Engineer: Which surface of the target does the binder cover?

Analyst: A largely hydrophobic helix face and a neighbouring strand on a twin-arginine translocation pathway signal protein from Stappiaceae. All structures and binding effects here are computed, not measured.

Engineer: The target sequence is MPDPITGYAIGGHDPVSYFVDGYPRKGSREYTYKWGDTEWVFVNKGNMEAFKLHPNAYAPMFAACGGYGLSEGFATAGNPFIYAIVEGRLMFFYSVVNRFLFIVNGTQRLTEARSHAETVGCLPE

The starting nanobody, numbered sequentially rather than by an antibody scheme, is EVQLVESGGGLVQPGGSLRLSCAASDYSYSLDVIGWYRQAPGKGREFVAAISLYLYPHYADSVKGRFTISRDNSKNTVYLQMNSLRAEDTAVYYCAATGRTYDEKGYWGQGTQVTVSS

Folding the sequences together gives this model.
Amino acid sequence: MPDPITGYAIGGHDPVSYFVDGYPRKGSREYTYKWGDTEWVFVNKGNMEAFKLHPNAYAPMFAACGGYGLSEGFATAGNPFIYAIVEGRLMFFYSVVNRFLFIVNGTQRLTEARSHAETVGCLPE
Amino acid sequence: EVQLVESGGGLVQPGGSLRLSCAASDYSYSLDVIGWYRQAPGKGREFVAAISLYLYPHYADSVKGRFTISRDNSKNTVYLQMNSLRAEDTAVYYCAATGRTYDEKGYWGQGTQVTVSS
């Protein structure tokens, strides 16, 4: 969930941790980086430096919109604890059922999500 | 490798009932959501129902009130109770599932035929 007090991207979770640790970890105020008009936080300097080099590789698809809702043509909030790695990129979902509905038809759903991303306001990176 | 095995399909008259089962063959893998799709001849697969690890069901509008999905988490088994069956429910019913790991593709069963005919 977003951190409304701090305004950190993806609720203050380290986007690199999904890849290197296989689960979301809370970032530290010691390791921050501004990218895409928002502040990102990281568990350690290594993760921060990795993100700086390749931000689009680690940032969630669709500006953290939920992938299933987007594939249906509408915006939903991506939950940082409900996710998948889709074609090597991080994707969030509104609910575990949304993730199921997306993943079991993943190729088609991804195509549909990309076709809606601009008009729905979940602009791709 | 997780394998999904459907059972319980058959021929039934309109207004009748059937109960489908879907069991995972590998209990070492925890399935997060298990559900059902169906495919009538000449049509695409359509979602029917799904149930999460926390037993929250979700239904397609066309089956709400007639179908009930339930789940036994100790056996990674899901049941679909289909009541008040109609001719338009005739289809191959497929079990589908996703695990807690982030796979790009889910798991599918081979399907079980449900035929609703006078």
């Amino acid at each position: 969930m977003p951190d409304p007090i701090t305004g950190y991207a993806i609720g203050g979770h380290d986007p690199v941790s999904y890849f290197v640790d296989g689960y979301p970890r809370k970032g530290s105020r010691e390791y921050t980086y501004k990218w895409g008009d928002t502040e990102w936080v990281f568990v350690n300097k290594g993760n921060m430096e990795a993100f700086k080099l390749h931000p689009n590789a680690y940032a969630p698809m669709f500006a953290a919109c939920g992938g299933y809702g987007l594939s249906e043509g509408f915006a939903t909030a991506g939950n940082p604890f409900i996710y998948a790695i889709v074609e090597g990129r991080l994707m969030f979902f509104y609910s575990v059922v949304n993730r199921f509905l997306f993943i079991v038809n993943g190729t088609q759903r991804l195509t549909e999500a990309r076709s809606h991303a601009e008009t729905v306001g979940c602009l791709p990176e | 490798e997780v394998q999904l095995v459907e059972s319980g399909g058959g021929l039934v008259q309109p207004g009748g009932s059937l109960r489908l089962s879907c069991a995972a063959s590998d209990y070492s893998y925890s399935l997060d959501v298990i559900g059902w799709y169906r495919q009538a001849p000449g049509k695409g697969r359509e979602f029917v129902a799904a149930i999460s690890l926390y037993l929250y069901p979700h239904y397609a509008d066309s089956v709400k009130g007639r179908f009930t999905i339930s789940r036994d988490n100790s056996k990674n088994t899901v049941y679909l109770q289909m009541n008040s069956l109609r001719a338009e429910d005739t289809a191959v019913y497929y079990c589908a599932a996703t695990g807690r790991t982030y796979d790009e593709k889910g798991y599918w069963g081979q399907g079980t035929q449900v035929t609703v005919s006078s």

Our first candidate mutates the binder's CDR3 loop with Thr98Phe. What happens?

Analyst: Thr98 rests against the target helix at Phe100 and Ile103. The mutation ranks far lower than the start, our incumbent. No reliable pose emerges, perhaps because the ring cannot fit there.

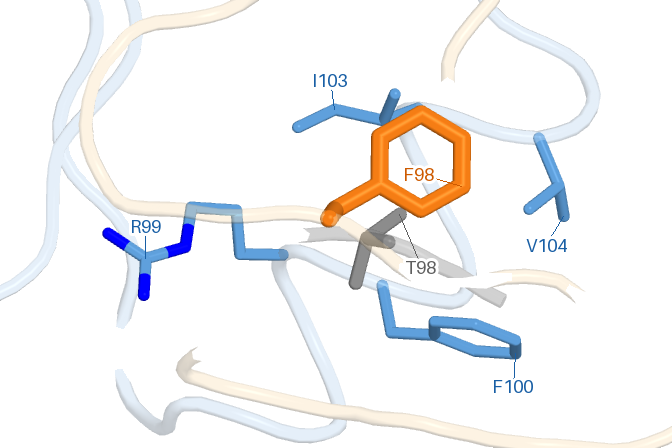
Thr98Phe near target Phe100 and Ile103, with the old side chain gray, the new one orange and target residues blue. These views use one predicted model apiece and draw its polar contacts as dashes; the description keeps to bonds found in a majority of the models.

Engineer: What about its neighbour, Gly99His?

Analyst: Gly99 makes a backbone hydrogen bond to target Arg99. The ranking hardly moves. Histidine finds no lasting contact, so that bond alone seems dispensable.

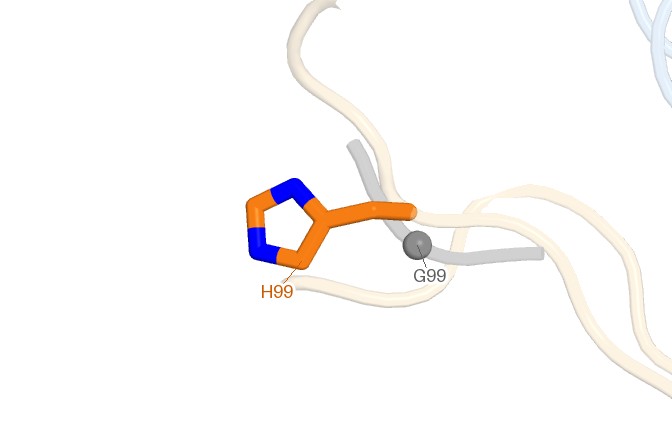
Gly99His, with no target residue close enough to draw.

Engineer: And Thr98Met?

Analyst: This again replaces the threonine against target Phe100 and Ile103, and is predicted to impair binding. Methionine keeps both contacts and reaches target Arg99, but binder Val33 and Tyr37 each lose a contact. The longer chain may unsettle the fit.

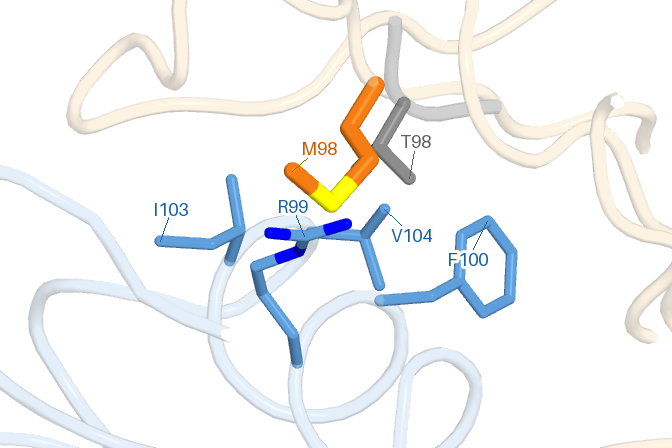
Thr98Met beside target Arg99, Phe100 and Ile103.

Engineer: How does Tyr102Gly fare?

Analyst: This CDR3 tyrosine lies across the target strand at Tyr83, Ala84 and Ile85. The candidate ranks higher and becomes the incumbent. Gly102 forms a backbone-to-backbone hydrogen bond with Tyr83, while binder Asp103 bonds to target Arg99 and binder Glu104 meets Ile85. Although framework Tyr37 loses its bond to target Asn105, removing the ring probably lets the loop settle closer to the strand.

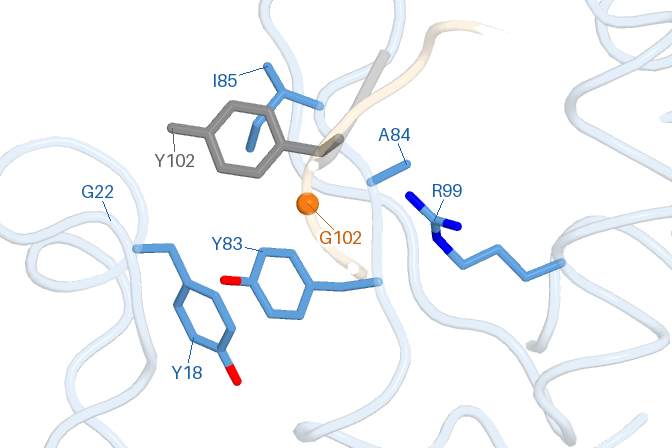
Tyr102Gly beside target Tyr83, Ala84 and Ile85.

Engineer: With that glycine in place, what does Lys105Tyr do?

Analyst: Lys105, in CDR3, only grazes target Ile103. Predicted affinity is essentially unchanged, and we keep lysine. Tyrosine is just as peripheral, though a salt bridge appears between binder Asp32 and target Arg99.

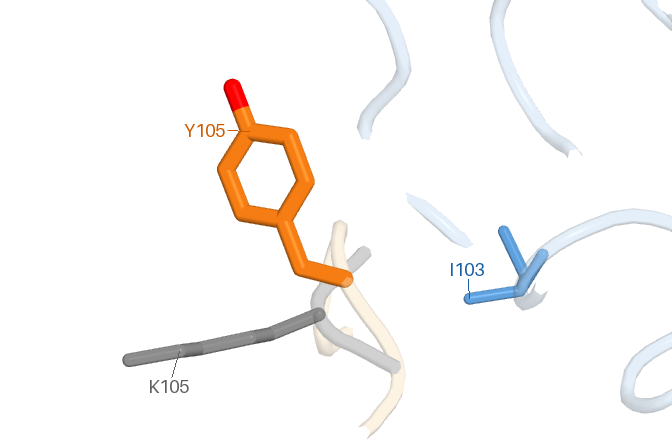
Lys105Tyr near target Ile103.

Engineer: How about Thr98Glu+Gly102Trp+Glu104Leu?

Analyst: Thr98 touches the target helix, Gly102 bonds to the strand, and Glu104 leans on Ile85. Together the mutations are expected to reduce affinity. Glu98 gains a salt bridge to target Arg99, Trp102 contacts target Phe19 and Ile85, and Leu104 makes little contact. However, the Gly102 bond and three loop backbone bonds to Arg99 disappear, which may outweigh the gains.

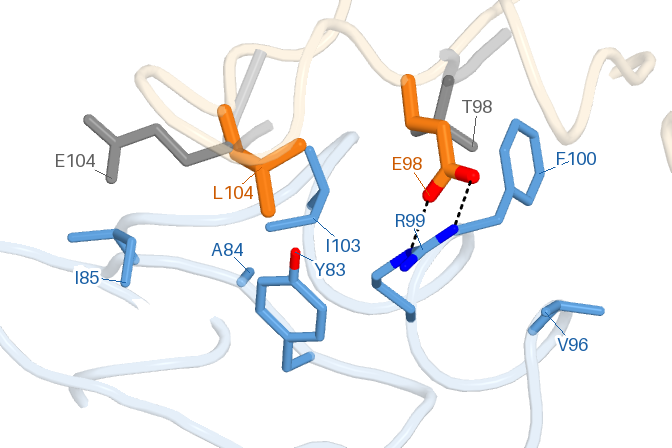
Glu104Leu and Thr98Glu, with target Ile85, Arg99, Phe100 and Ile103.

Engineer: What comes of Thr101Ser?

Analyst: Thr101, in CDR3, sits against target Tyr83. The candidate ranks about level, so threonine stays. Serine keeps that contact and bonds to the backbone of target Phe81 and Tyr83, suggesting either small hydroxyl side chain serves.

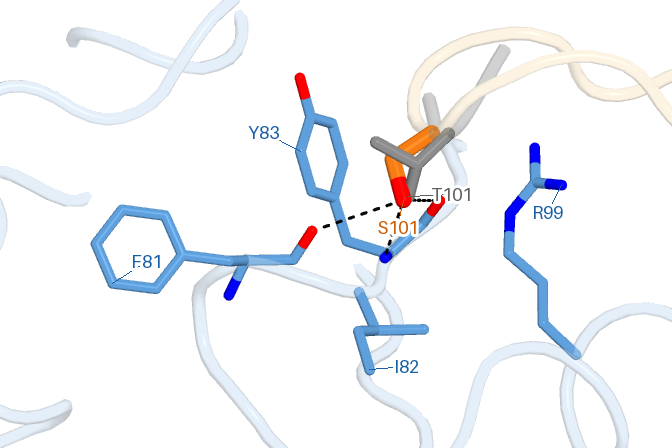
Thr101Ser beside target Phe81 and Tyr83.

Engineer: And Asp103Ser?

Analyst: Asp103 bonds through its backbone to target Arg99. No real change in binding is predicted, and the incumbent stands. Serine preserves the bond, which plausibly needs no particular charge. The Asp32 salt bridge and a Gly102 bond to target Ile85 also appear, without evident benefit.

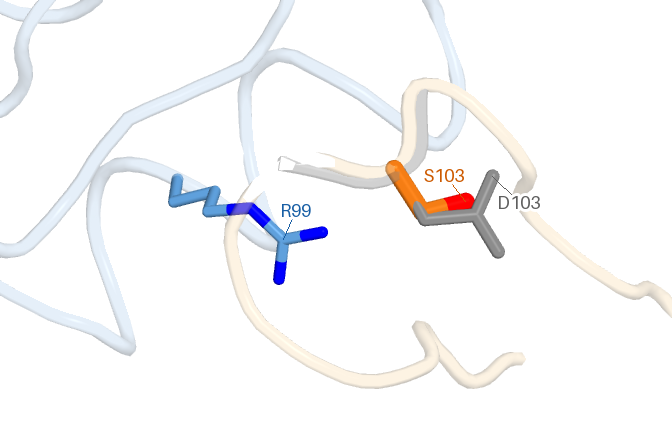
Asp103Ser near target Arg99.

Engineer: What about Ala96Met, at the base of CDR3?

Analyst: Ala96 touches target Phe100. This mutation is predicted to impair binding severely. Methionine contacts Phe100 and target Val104, but binder Thr98, Arg100 and Thr101 each lose a contact. Its bulk likely pries the loop away.

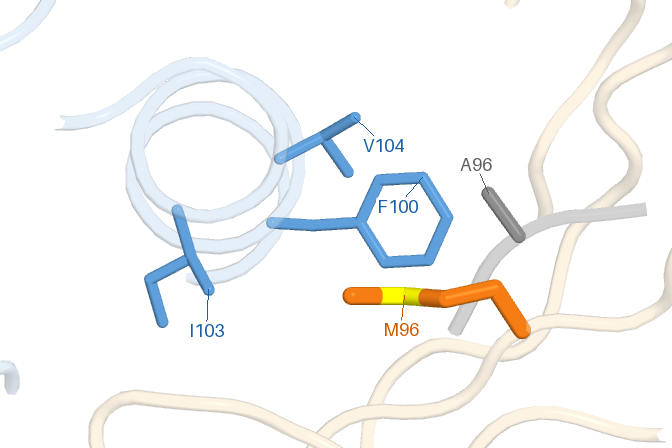
Ala96Met with target Phe100, Ile103 and Val104.

Engineer: How does Gly35Leu+Arg100Phe+Glu104Tyr compare?

Analyst: Gly35, in CDR1, brushes target Phe100, the backbone of binder Arg100 bonds to target Arg99, and Glu104 touches target Ile85. The combination ranks far lower. With no dependable pose, crowding is only a guess, and no single mutation can be blamed.

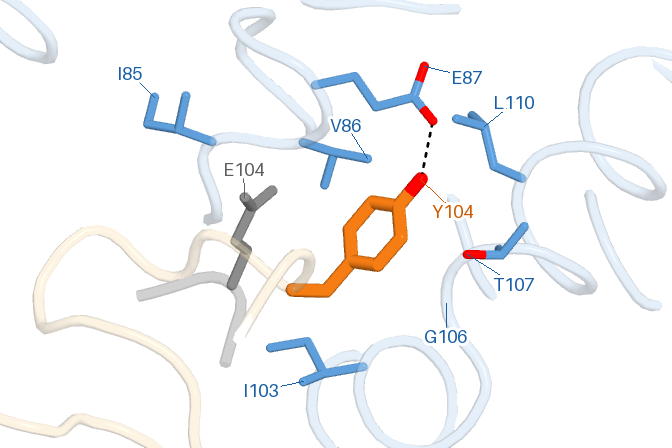
Glu104Tyr near target Ile85, Val86 and Glu87.

Engineer: And Ser52Thr+Asp103Ser+Glu104Ser?

Analyst: Ser52, in CDR2, skims target Val96, Asp103 bonds to target Arg99, and Glu104 lies against target Ile85. This set is expected to enhance affinity, and all three carry forward in the new incumbent. Thr52 stays marginal, Ser103 retains the bond, and Ser104 bonds to the Ile85 backbone. Gly102 also pairs with Ile85, and binder Asp32 bridges to Arg99. Asp103Ser alone was neutral, so the other mutations probably matter. Removing negative charge near target Glu87 may help, but that is not isolated.

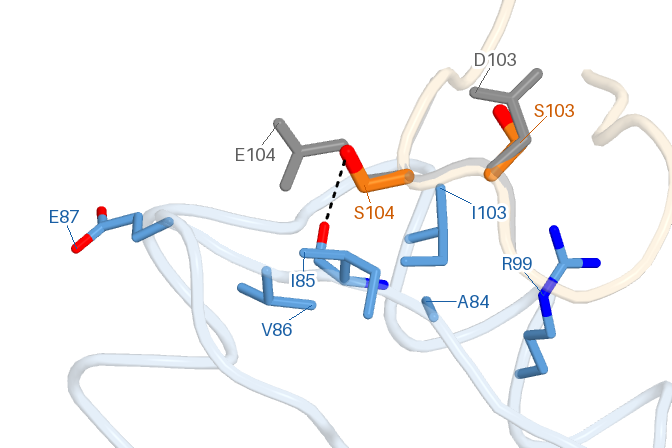
Glu104Ser and Asp103Ser, with target Ile85, Glu87 and Arg99.

Engineer: From there, what does Val33Leu+Ile34Leu+Lys105Tyr give?

Analyst: In CDR1, Val33 contacts target Val96 and Phe100, while Ile34 has no stable partner. Lys105 grazes target Ile103. The candidate ranks lower. Leu33 adds target Val97, Leu34 and Tyr105 make only glancing contact, and binder Ala96 loses target Val104. Lys105Tyr was neutral earlier, which points tentatively to CDR1, but the contacts offer no clear explanation.

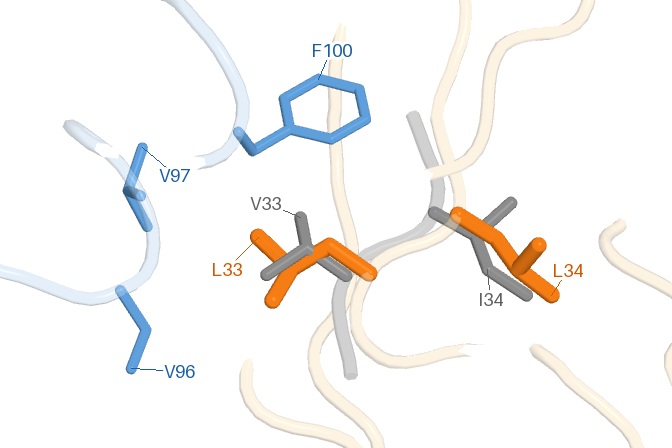
Val33Leu and Ile34Leu, with target Val96, Val97 and Phe100.

Engineer: What about Thr98Ser+Gly102Asn+Ser103Asn?

Analyst: Thr98 touches target Phe100 and Ile103, Gly102 pairs with target Tyr83 and Ile85, and Ser103 bonds to target Arg99. The trio is predicted to impair binding. Ser98 loses Ile103, neither asparagine keeps the old bonds, and neighbouring loop bonds vanish too. A lost methyl group and an altered loop shape could both contribute.

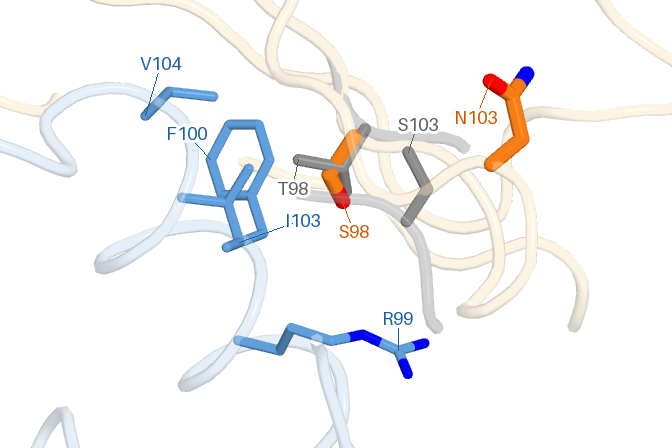
Thr98Ser and Ser103Asn, with target Arg99, Phe100 and Ile103.

Engineer: And Ala50Ser+Gly99Arg+Gly102Asn?

Analyst: Ala50, in CDR2, meets target Phe100, while the glycines bond to target Arg99 and the strand. Affinity is expected to drop. Ser50 keeps its contact, but neither glycine replacement holds the target, and binder Arg100 and Thr101 let go. Since position 99 tolerated histidine, losing Gly102 is a plausible cause, though the added positive charge could also hurt.

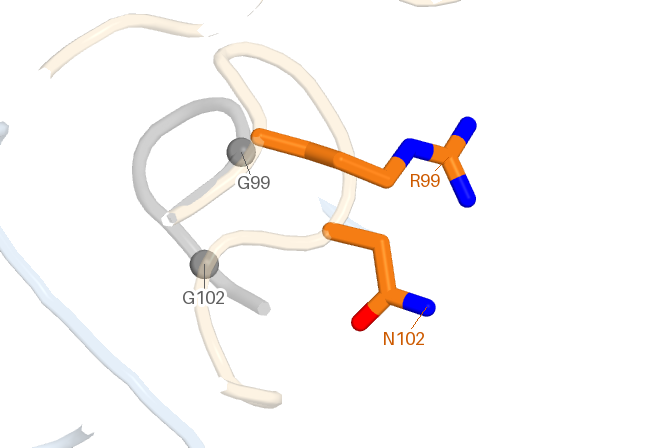
Gly102Asn and Gly99Arg, with the old binder laid onto the new pose and no target residue close enough to draw.

Engineer: How does Val33Ile+Gly102Gln+Ser104Thr fare?

Analyst: Val33 touches target Val96 and Phe100, while Gly102 and Ser104 bond to the target strand's backbone. This candidate ranks far lower. Ile33 adds target Val97 and Thr104 rests on the strand, but the strand hydrogen bonds disappear, along with two to target Arg99. Again, a side chain at 102 may disrupt the loop, although the mutations cannot be separated.

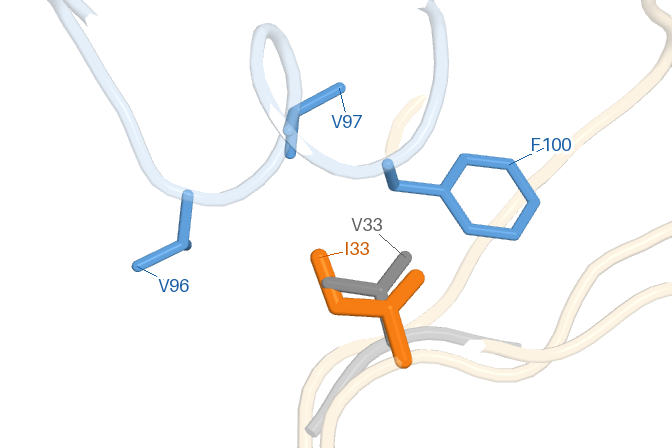
Val33Ile beside target Val96, Val97 and Phe100.

Engineer: Which design is best overall?

Analyst: The one carrying Ser52Thr+Tyr102Gly+Asp103Ser+Glu104Ser, which ranks far higher than the start and has a confidently predicted interface. Its sequence is EVQLVESGGGLVQPGGSLRLSCAASDYSYSLDVIGWYRQAPGKGREFVAAITLYLYPHYADSVKGRFTISRDNSKNTVYLQMNSLRAEDTAVYYCAATGRTGSSKGYWGQGTQVTVSS

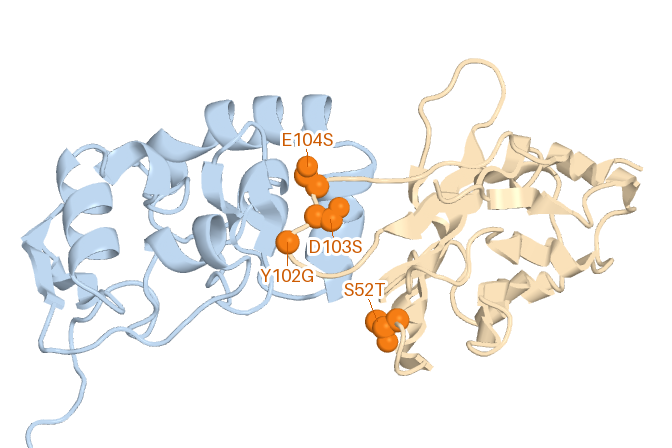
The final complex, target pale blue and binder pale orange, with side chains that differ from the start as orange spheres.

Engineer: So what does this target want from a binder?

Analyst: The predictions favor a snug hydrophobic cradle around target Phe100, made from compact binder residues Val33, Ala50, Ala96 and Thr98 and framework aromatics Tyr37 and Phe47. Binder Trp108 covers target Val104, and His58 meets Val97. Target Arg99 takes CDR3 backbone bonds and a salt bridge from Asp32.

Along the target strand at Tyr83 and Ile85, they favor hydrogen bonds to the backbone, with glycine at binder position 102 and small hydroxyl side chains at 101 and 104. Avoid bulk at binder positions 96 and 98, and be wary of replacing Gly102: every candidate that does so ranks lower, though each carries other mutations too.